The target here is a DUF6924 domain-containing protein from Bacteria. The binder is a minibinder of 71 residues, built as three helices.

Target sequence: MDSQTEQNPWVIRSDFSDTAKWEHICKLISAPQGEDEFFAHVQYVNDSKYQGHSPQDLVLSLPDTYRHEFCFVVDQECVQKQEHPLLVIGFYPSDDESFGRLPRDTPPSDILTFRALPSQIQGIENNLSIANMDYEDFSDSVDGDGIFRGFS

Starting binder: LSQEEKVEKLVREFKELMADWENLSLNEAKVLFFQIIRWARRKLDEESAVEVMEEAAETFFEAAELIEERQ

Predicted starting complex, target first:
Amino acid sequence: MDSQTEQNPWVIRSDFSDTAKWEHICKLISAPQGEDEFFAHVQYVNDSKYQGHSPQDLVLSLPDTYRHEFCFVVDQECVQKQEHPLLVIGFYPSDDESFGRLPRDTPPSDILTFRALPSQIQGIENNLSIANMDYEDFSDSVDGDGIFRGFS
Amino acid sequence: LSQEEKVEKLVREFKELMADWENLSLNEAKVLFFQIIRWARRKLDEESAVEVMEEAAETFFEAAELIEERQ
């Protein structure tokens, strides 16, 4: 049987202390954004095996079929802070890597993170998924507290 | 590596992945296609990047057709 499951970038639950907050944050991420009502195309992963994982452990545990080089995490900080800033993990290969590297082969030095508001996930996902923008276009535009709240 | 050698390596690696179309979903192939576009844009000069993008597009559409026919 062919698996034709659409493979969207993952939003991974890594804090399991408050399911109502998890559900609320997922609704914020999924809300239409902007005048044109664009949507984030993400898959929500609510699996307890990811509880408390570091960015490195999360990336190394992604399945070989996960082809995106970024993902989003609803971790403890995201749940606890009022603005619910998600962790955005990028794990793009360095210049010397072969094309097609599997997540489980990611060296620690290639793992990058920044924080983003739930409302910003749509823009990040849409632009990264079609190679319209690069990860650093967002990570270089975070506010002084490390949270991406939009381009100024 | 020279730009020509980088083009040859990247095209070869992408073709090897797409040759395994029986084990790829259409969405996986599409994600990999956008990734080679990004790699070409970032790692190659403009002329070489266009060469990779043209080869990748041809390879991707051939694989996508095979994947769709499998269904």

Everything below comes from computation: the structures are models and each binding effect is a prediction, with nothing measured at the bench.

In the starting model, helices 1 and 2 of the binder lie against the target, while helix 3 stays behind them. The centre of the contact is target F99, a loop phenylalanine. Binder residues L10, F14 and L17 from helix 1, and L32, I36 and W39 from helix 2, all gather around it. Beside them, binder E13 hydrogen-bonds to target S98 and to the backbone of F99.

Charge frames this greasy middle. Binder E28 forms a salt bridge with target R67, while binder R38, R41 and R42 reach target D134. Binder F34 covers target I130 nearby. Each design below changes the best design so far, which at first is this starting binder.

### Design 1: V31I + R42V

Q: On helix 2, V31 rests on target R67 and H68, and R42 forms salt bridges with D134 and E136. Is predicted binding to the target worse or better with V31I + R42V?

A: Neither; it is predicted to be about the same, so the starting binder remains the best design so far. I31 keeps the same two neighbours. V42 gives up the salt bridges and sits against Y92 and P93 instead. One plausible reading is that the new nonpolar contact offsets the lost charge pairing.

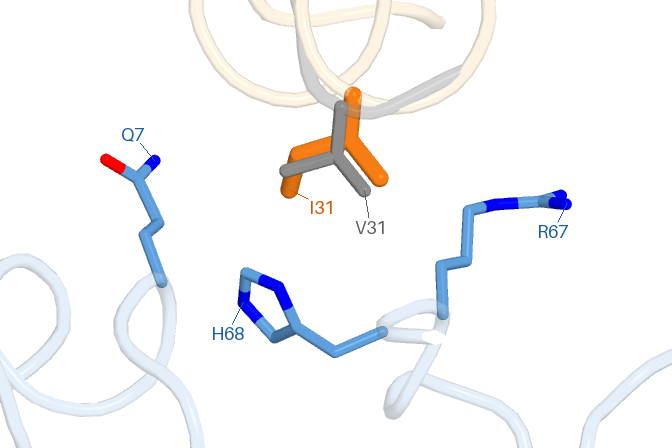
Close-up of V31I, with the old side chain gray, the new one orange and target residues Q7, R67 and H68 blue. Here and below, any dashes link polar atoms that lie close in one sampled model; only those that persist from model to model count as bonds in the text.

### Design 2: L10K + W39F + R41K

Q: L10 touches F99 from helix 1. On helix 2, W39 covers P93, E97, S98 and F99, while R41 hydrogen-bonds to the backbone of A131 and pairs with D134. Would L10K + W39F + R41K strengthen the predicted grip on the target?

A: No, it is predicted to weaken the grip by a large margin, and the starting binder stays in place. The model gives no trustworthy placement, so there are no new contacts to read. A likely contributor is the charged lysine at position 10, which suits the aromatic F99 less well than leucine, but the three mutations can't be separated.

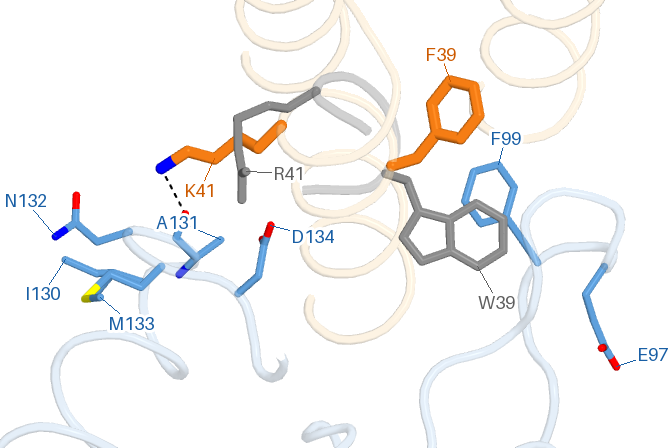
Close-up of W39F and R41K beside target residues E97, F99, I130, A131, N132, M133 and D134.

### Design 3: E13I + R42E

Q: E13, on helix 1, hydrogen-bonds to S98 and to the backbone of F99. R42 pairs with the acidic D134 and E136. What is the best estimate: does E13I + R42E strengthen, weaken or preserve binding to the target?

A: Weakens, by this estimate, and severely; neither mutation is kept. The binder's position is too uncertain to list contacts. Isoleucine cannot replace glutamate's side-chain hydrogen bonds, and a glutamate at 42 would put negative charge near negative charge. Either could plausibly be to blame.

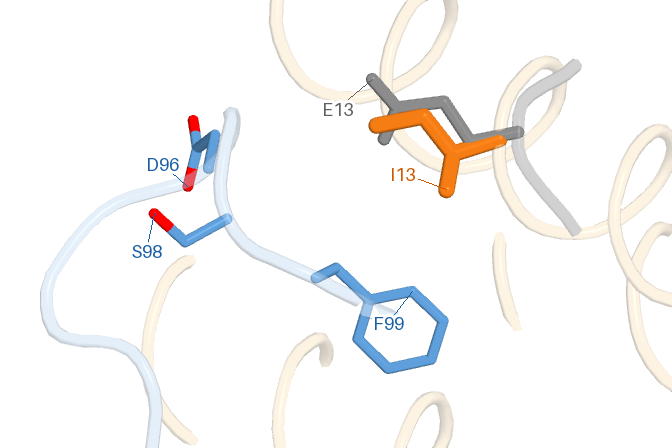
Close-up of E13I beside target residues D96, S98 and F99.

### Design 4: L10Q + R41A

Q: L10 again meets F99, and R41 again holds the A131 backbone and D134. How does L10Q + R41A alter the way the binder is predicted to recognise the target?

A: Recognition worsens greatly in the prediction, and the starting binder remains the reference. No reliable interface emerges. Glutamine is polar where leucine met an aromatic ring, and alanine has neither the charge nor the reach of arginine, so both changes plausibly cost something.

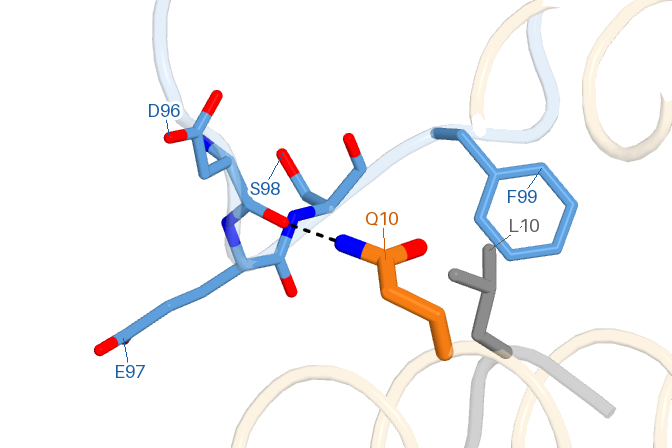
Close-up of L10Q beside target residues D96, E97, S98 and F99.

### Design 5: R38E + R70N

Q: R38, on helix 2, lies on Y92 and forms a salt bridge with D134. R70, on helix 3, has no steady contact with the target. What is the expected affinity change for R38E + R70N?

A: A large decrease is expected, and both mutations are dropped. The model offers no dependable pose. The probable reason is the charge reversal at 38, which sets glutamate near the acidic D134 in place of an attractive arginine, though R70N is not tested separately.

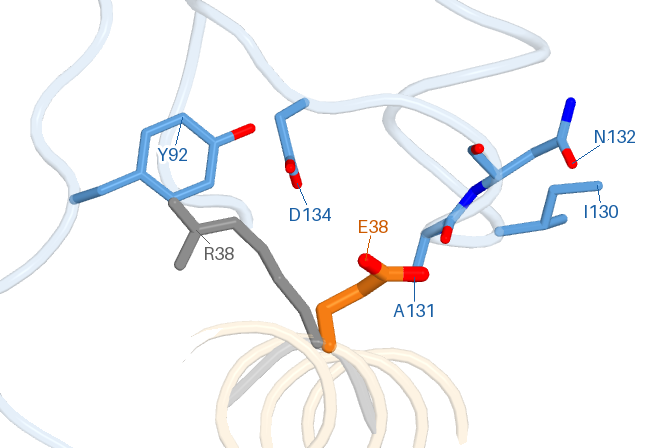
Close-up of R38E, with the variant laid onto the earlier design's pose, beside target residues Y92, I130, A131, N132 and D134.

### Design 6: L32V + F34D + I36L

Q: Three helix 2 residues change together. L32 touches R67 and F99, F34 covers I130, and I36 sits on F99. Does L32V + F34D + I36L weaken or strengthen predicted binding to the target?

A: It is predicted to weaken it, so the starting binder still leads. The pose shifts. V32 and L36 still reach F99, but D34 has no steady contact, and N27 loses its hold on Q7. A charged aspartate is a poor stand-in for phenylalanine beside the nonpolar I130, which may explain part of the loss.

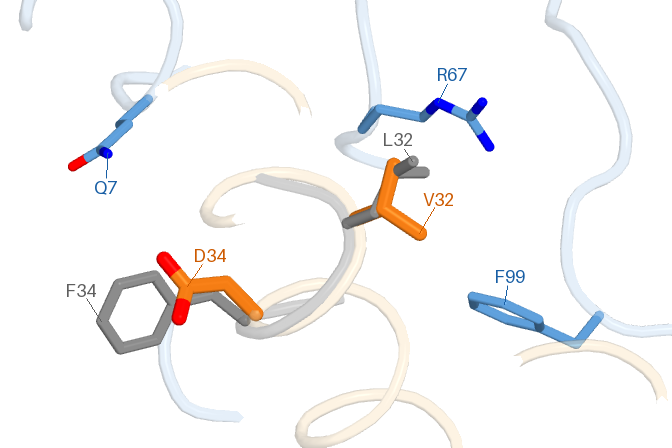
Close-up of L32V and F34D, with the old binder laid onto the new pose, beside target residues Q7, R67 and F99.

### Design 7: V31I + Q35R

Q: V31 rests on R67 and H68. Q35, one helical turn along, hydrogen-bonds to the backbone of R67 and touches E69 and F99. Is predicted binding worse or better with V31I + Q35R?

A: Better, according to the prediction, and both mutations carry forward. I31 keeps its neighbours. R35 still lies on E69 and F99, now forms a salt bridge with E69, and hydrogen-bonds to the backbone of F99 and R101. The added charge pairing with E69 is a reasonable explanation, though V31I came along with it.

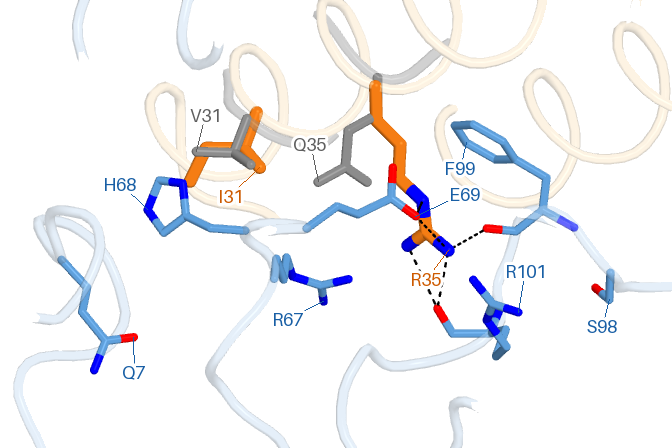
Close-up of V31I and Q35R beside target residues Q7, R67, H68, E69, S98, F99 and R101.

### Design 8: I31D + W39Y

Q: The new I31 sits on R67 and H68. W39 now hydrogen-bonds to E69 as well as covering P93, E97, S98 and F99. Would I31D + W39Y strengthen how the binder is predicted to grip the target?

A: No, the predicted grip becomes far weaker, and the best design so far keeps I31 and W39. No contacts can be assigned with confidence. Tyrosine is aromatic but smaller than tryptophan, so it may cover less of this broad surface; the part played by I31D remains open.

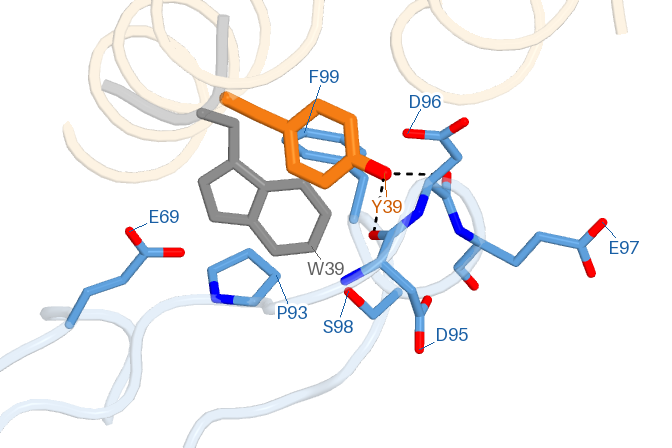
Close-up of W39Y beside target residues E69, P93, D95, D96, E97, S98 and F99.

### Design 9: L17E + K30E

Q: L17, on helix 1, touches F99 and G100. K30, on helix 2, has no steady target contact. What is the best estimate: does L17E + K30E strengthen, weaken or preserve binding?

A: Strengthens, by this estimate, and both mutations join the best design so far. E17 touches the same two residues as L17 did, and E30 still touches nothing steadily. Around them, I31 gains Q7, while L10 loses F99. These contacts don't explain the gain, and neither mutation can claim it alone.

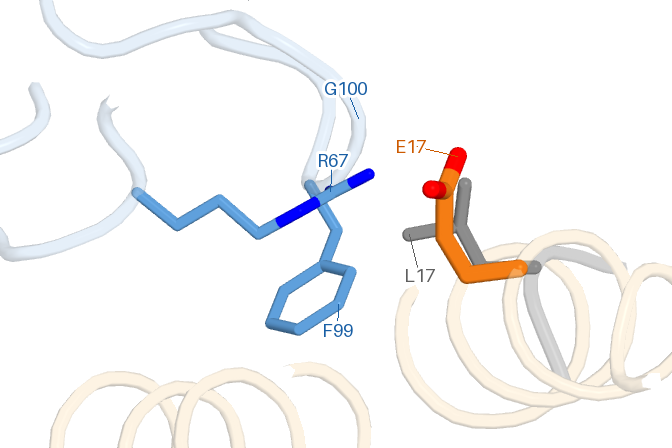
Close-up of L17E beside target residues R67, F99 and G100.

### Design 10: K9S + R35Y + R42Q

Q: K9 hydrogen-bonds to the backbone of E97. R35 lies on E69 and F99 and bonds to the backbone of F99 and R101. R42 touches Y92 and P93 and pairs with D134. How does K9S + R35Y + R42Q alter predicted recognition of the target?

A: Recognition is predicted to worsen greatly, and all three mutations are discarded. The new interface can't be read reliably. The set removes three positive charges from a binder face that meets several acidic target residues, which may matter, but the individual costs are unknown.

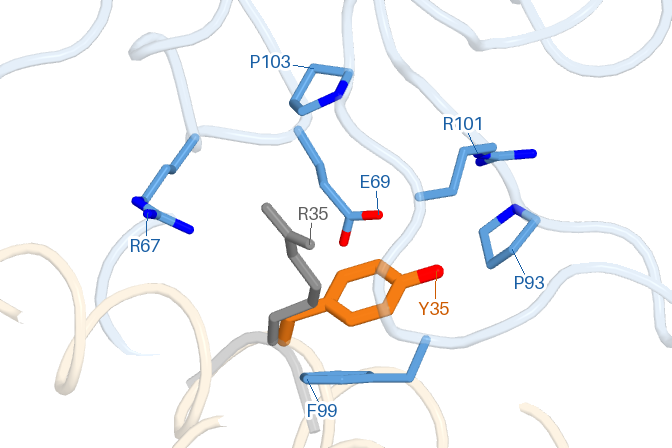
Close-up of R35Y, with the variant laid onto the earlier design's pose, beside target residues R67, E69, P93, F99, R101 and P103.

### Design 11: I31P + R35Q

Q: I31 touches Q7, R67 and H68, and R35 keeps its place around E69, F99 and R101. What is the expected affinity change for I31P + R35Q?

A: A large decrease is expected, so I31 and R35 stay. P31 still meets Q7 and R67, and Q35 hydrogen-bonds to E69, but N27 loses Q7 nearby. Proline disrupts helices when placed inside them, so it is the likelier suspect, especially as the starting binder also had glutamine at 35.

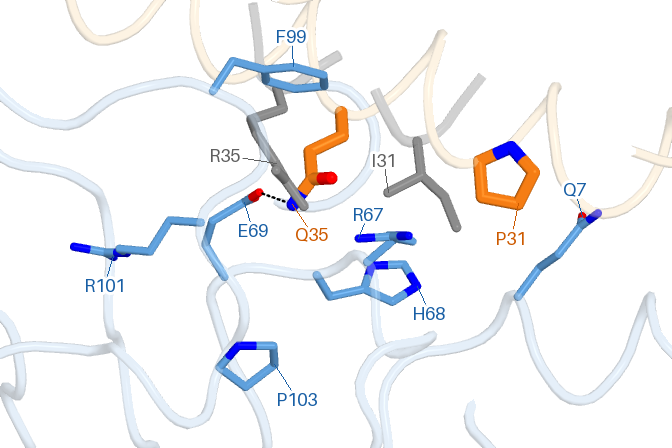
Close-up of I31P and R35Q beside target residues Q7, R67, H68, E69, F99, R101 and P103.

### Design 12: K6Q + L24I + R41H

Q: K6 only grazes D95, and L24, in a loop, only brushes R67. R41 hydrogen-bonds to the backbone of A131. Does K6Q + L24I + R41H weaken or strengthen predicted binding?

A: Weakens, in the prediction, and none of the three is kept. Q6 and H41 have no steady target contact, while I24 stays marginal. Losing the A131 hydrogen bond is the clearest change and probably contributes, since histidine is shorter than arginine.

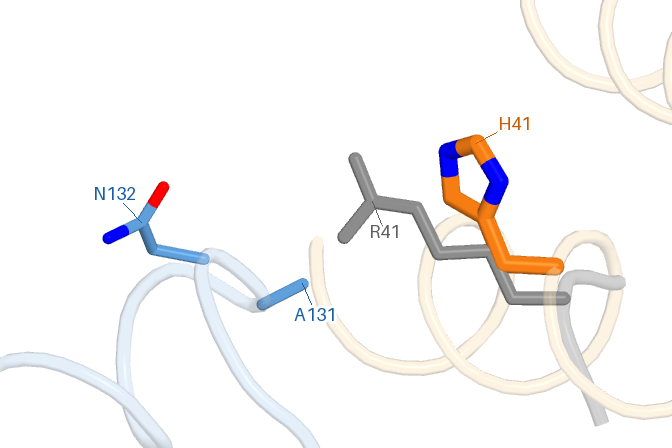
Close-up of R41H beside target residues A131 and N132.

### Design 13: L32Y + F34S + I36V

Q: L32 and I36 both touch F99, while F34 covers S129, I130 and A131. Is predicted binding worse or better with L32Y + F34S + I36V?

A: Far worse, by prediction, and the original trio remains. Y32 gains a hydrogen bond to R67, V36 still meets F99, and S34 hydrogen-bonds to the backbone of L128 and S129. The new polar contacts evidently don't compensate in the model; the loss of phenylalanine's broad nonpolar surface at 34 is one likely reason.

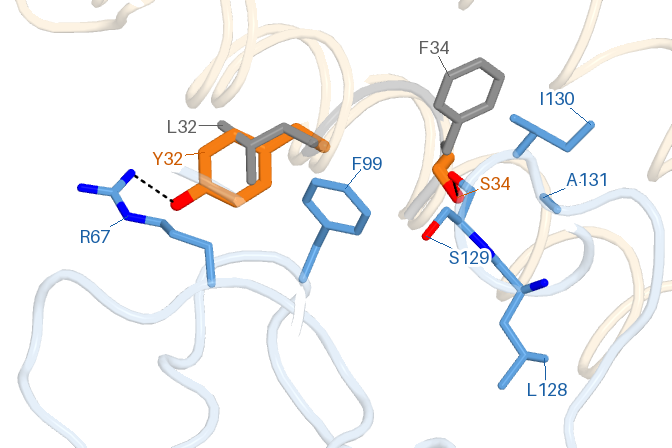
Close-up of L32Y and F34S beside target residues R67, F99, L128, S129, I130 and A131.

### Design 14: R12E + R42V + A63V

Q: R12, on helix 1, and A63, on helix 3, have no steady target contact. R42 touches Y92 and P93 and pairs with D134. Would R12E + R42V + A63V strengthen the predicted grip?

A: Yes, it is predicted to strengthen binding, and all three mutations carry forward. V42 keeps Y92 and P93 but gives up D134; E12 and V63 still touch nothing steadily. L10 regains F99, while K9 loses the E97 backbone. Valine suits the nonpolar side of its surroundings, but the contacts don't show which mutation brings the gain.

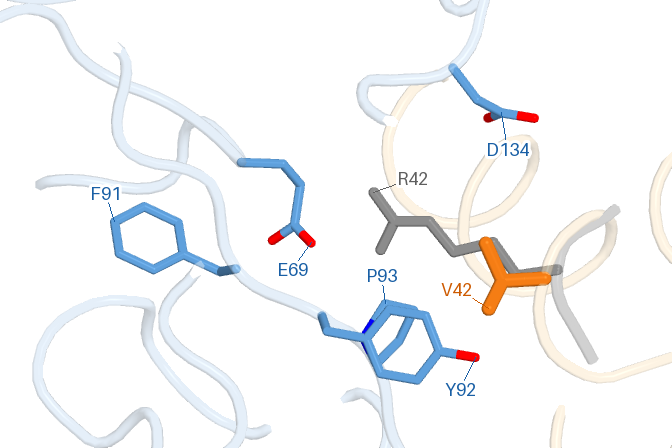
Close-up of R42V beside target residues E69, F91, Y92, P93 and D134.

### Design 15: F14E + L24F

Q: F14, on helix 1, sits against F99, and L24 just brushes R67. What is the best estimate: does F14E + L24F strengthen, weaken or preserve binding?

A: Weakens, by this estimate, and by a lot; F14 and L24 stay. The model can't settle on an interface. A charged glutamate replacing an aromatic side chain beside F99 is the probable problem, though L24F is not ruled out.

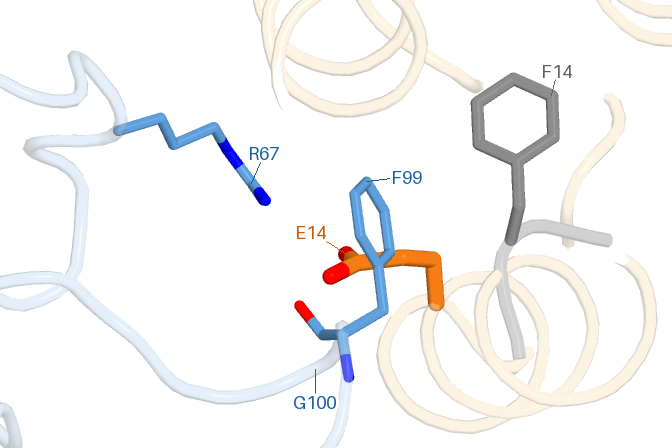
Close-up of F14E, with the variant laid onto the earlier design's pose, beside target residues R67, F99 and G100.

### Design 16: E17Y + R38I

Q: E17 touches F99 and G100. R38 lies on E69 and forms salt bridges with D134 and E136. How does E17Y + R38I alter predicted recognition of the target?

A: Recognition is predicted to worsen greatly, and E17 and R38 are retained. The binder adopts a different pose: Y17 meets R101 and L102 and hydrogen-bonds to D105, but I38 has no steady contact. Isoleucine cannot form R38's salt bridges, a likely part of the loss.

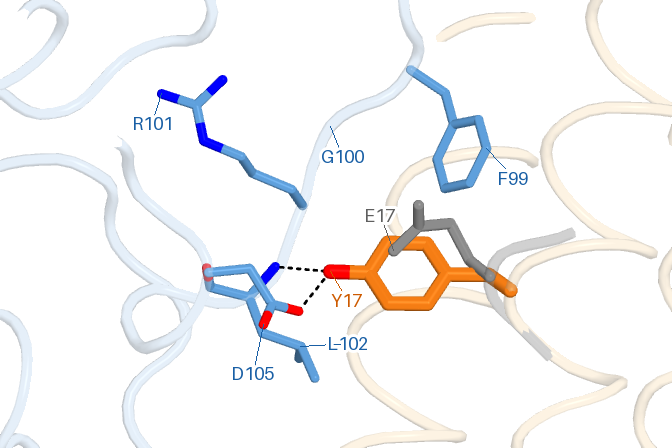
Close-up of E17Y, with the old binder laid onto the new pose, beside target residues F99, G100, R101, L102 and D105.

### Design 17: E13M + E17Q

Q: E13 touches S98 and hydrogen-bonds to the backbone of F99, with E17 on F99 and G100. What is the expected affinity change for E13M + E17Q?

A: A large decrease is expected, and both glutamates stay. No firm pose survives. Methionine can't make E13's side-chain hydrogen bond, which offers a reason, but the effect of E17Q is not isolated.

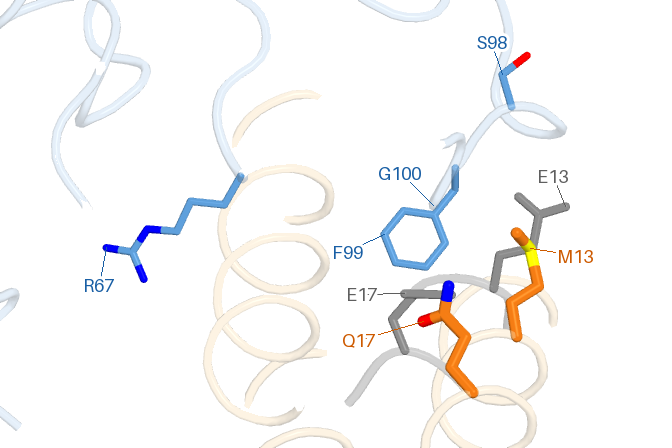
Close-up of E13M and E17Q beside target residues R67, S98, F99 and G100.

### The best design overall

The best overall is the design that added R12E + R42V + A63V, on top of V31I + Q35R and L17E + K30E. It is predicted to bind far better than the starting binder, with a confidently modelled interface.

Final binder: LSQEEKVEKLVEEFKEEMADWENLSLNEAEILFFRIIRWARVKLDEESAVEVMEEAAETFFEVAELIEERQ

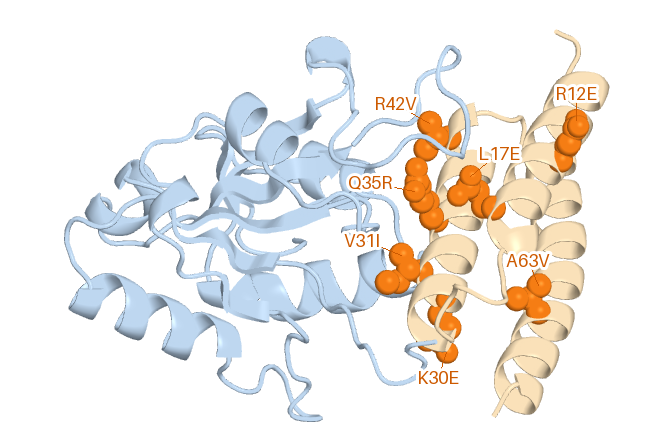
The whole final complex, with the target pale blue, the binder pale orange and the side chains that differ from the start shown as orange spheres.

### What this target wants from a binder

The predictions favor a nonpolar cluster around target F99. Binder L10, F14, L32 and I36 supply it, and polar or charged replacements at 10 and 14 appear only in much weaker designs. W39 adds a broad aromatic surface, and both smaller aromatics tried there came in failing combinations. F34 should stay large and nonpolar beside I130; aspartate and serine both accompany losses.

Around that centre, polarity needs to match. E13 suits S98 and the F99 backbone. R38 suits the acidic D134 and E136, and R41 the A131 backbone and D134. R35 looks useful beside E69. Position 42 accepts valine against Y92 and P93, while glutamate and glutamine there appear only in losing sets. E17 arrived with a predicted gain that its contacts don't explain.

What to avoid, then, is charge against F99, negative charge facing D134, and proline within helix 2. Most mutations were tested together, so these are leanings rather than settled rules for each residue.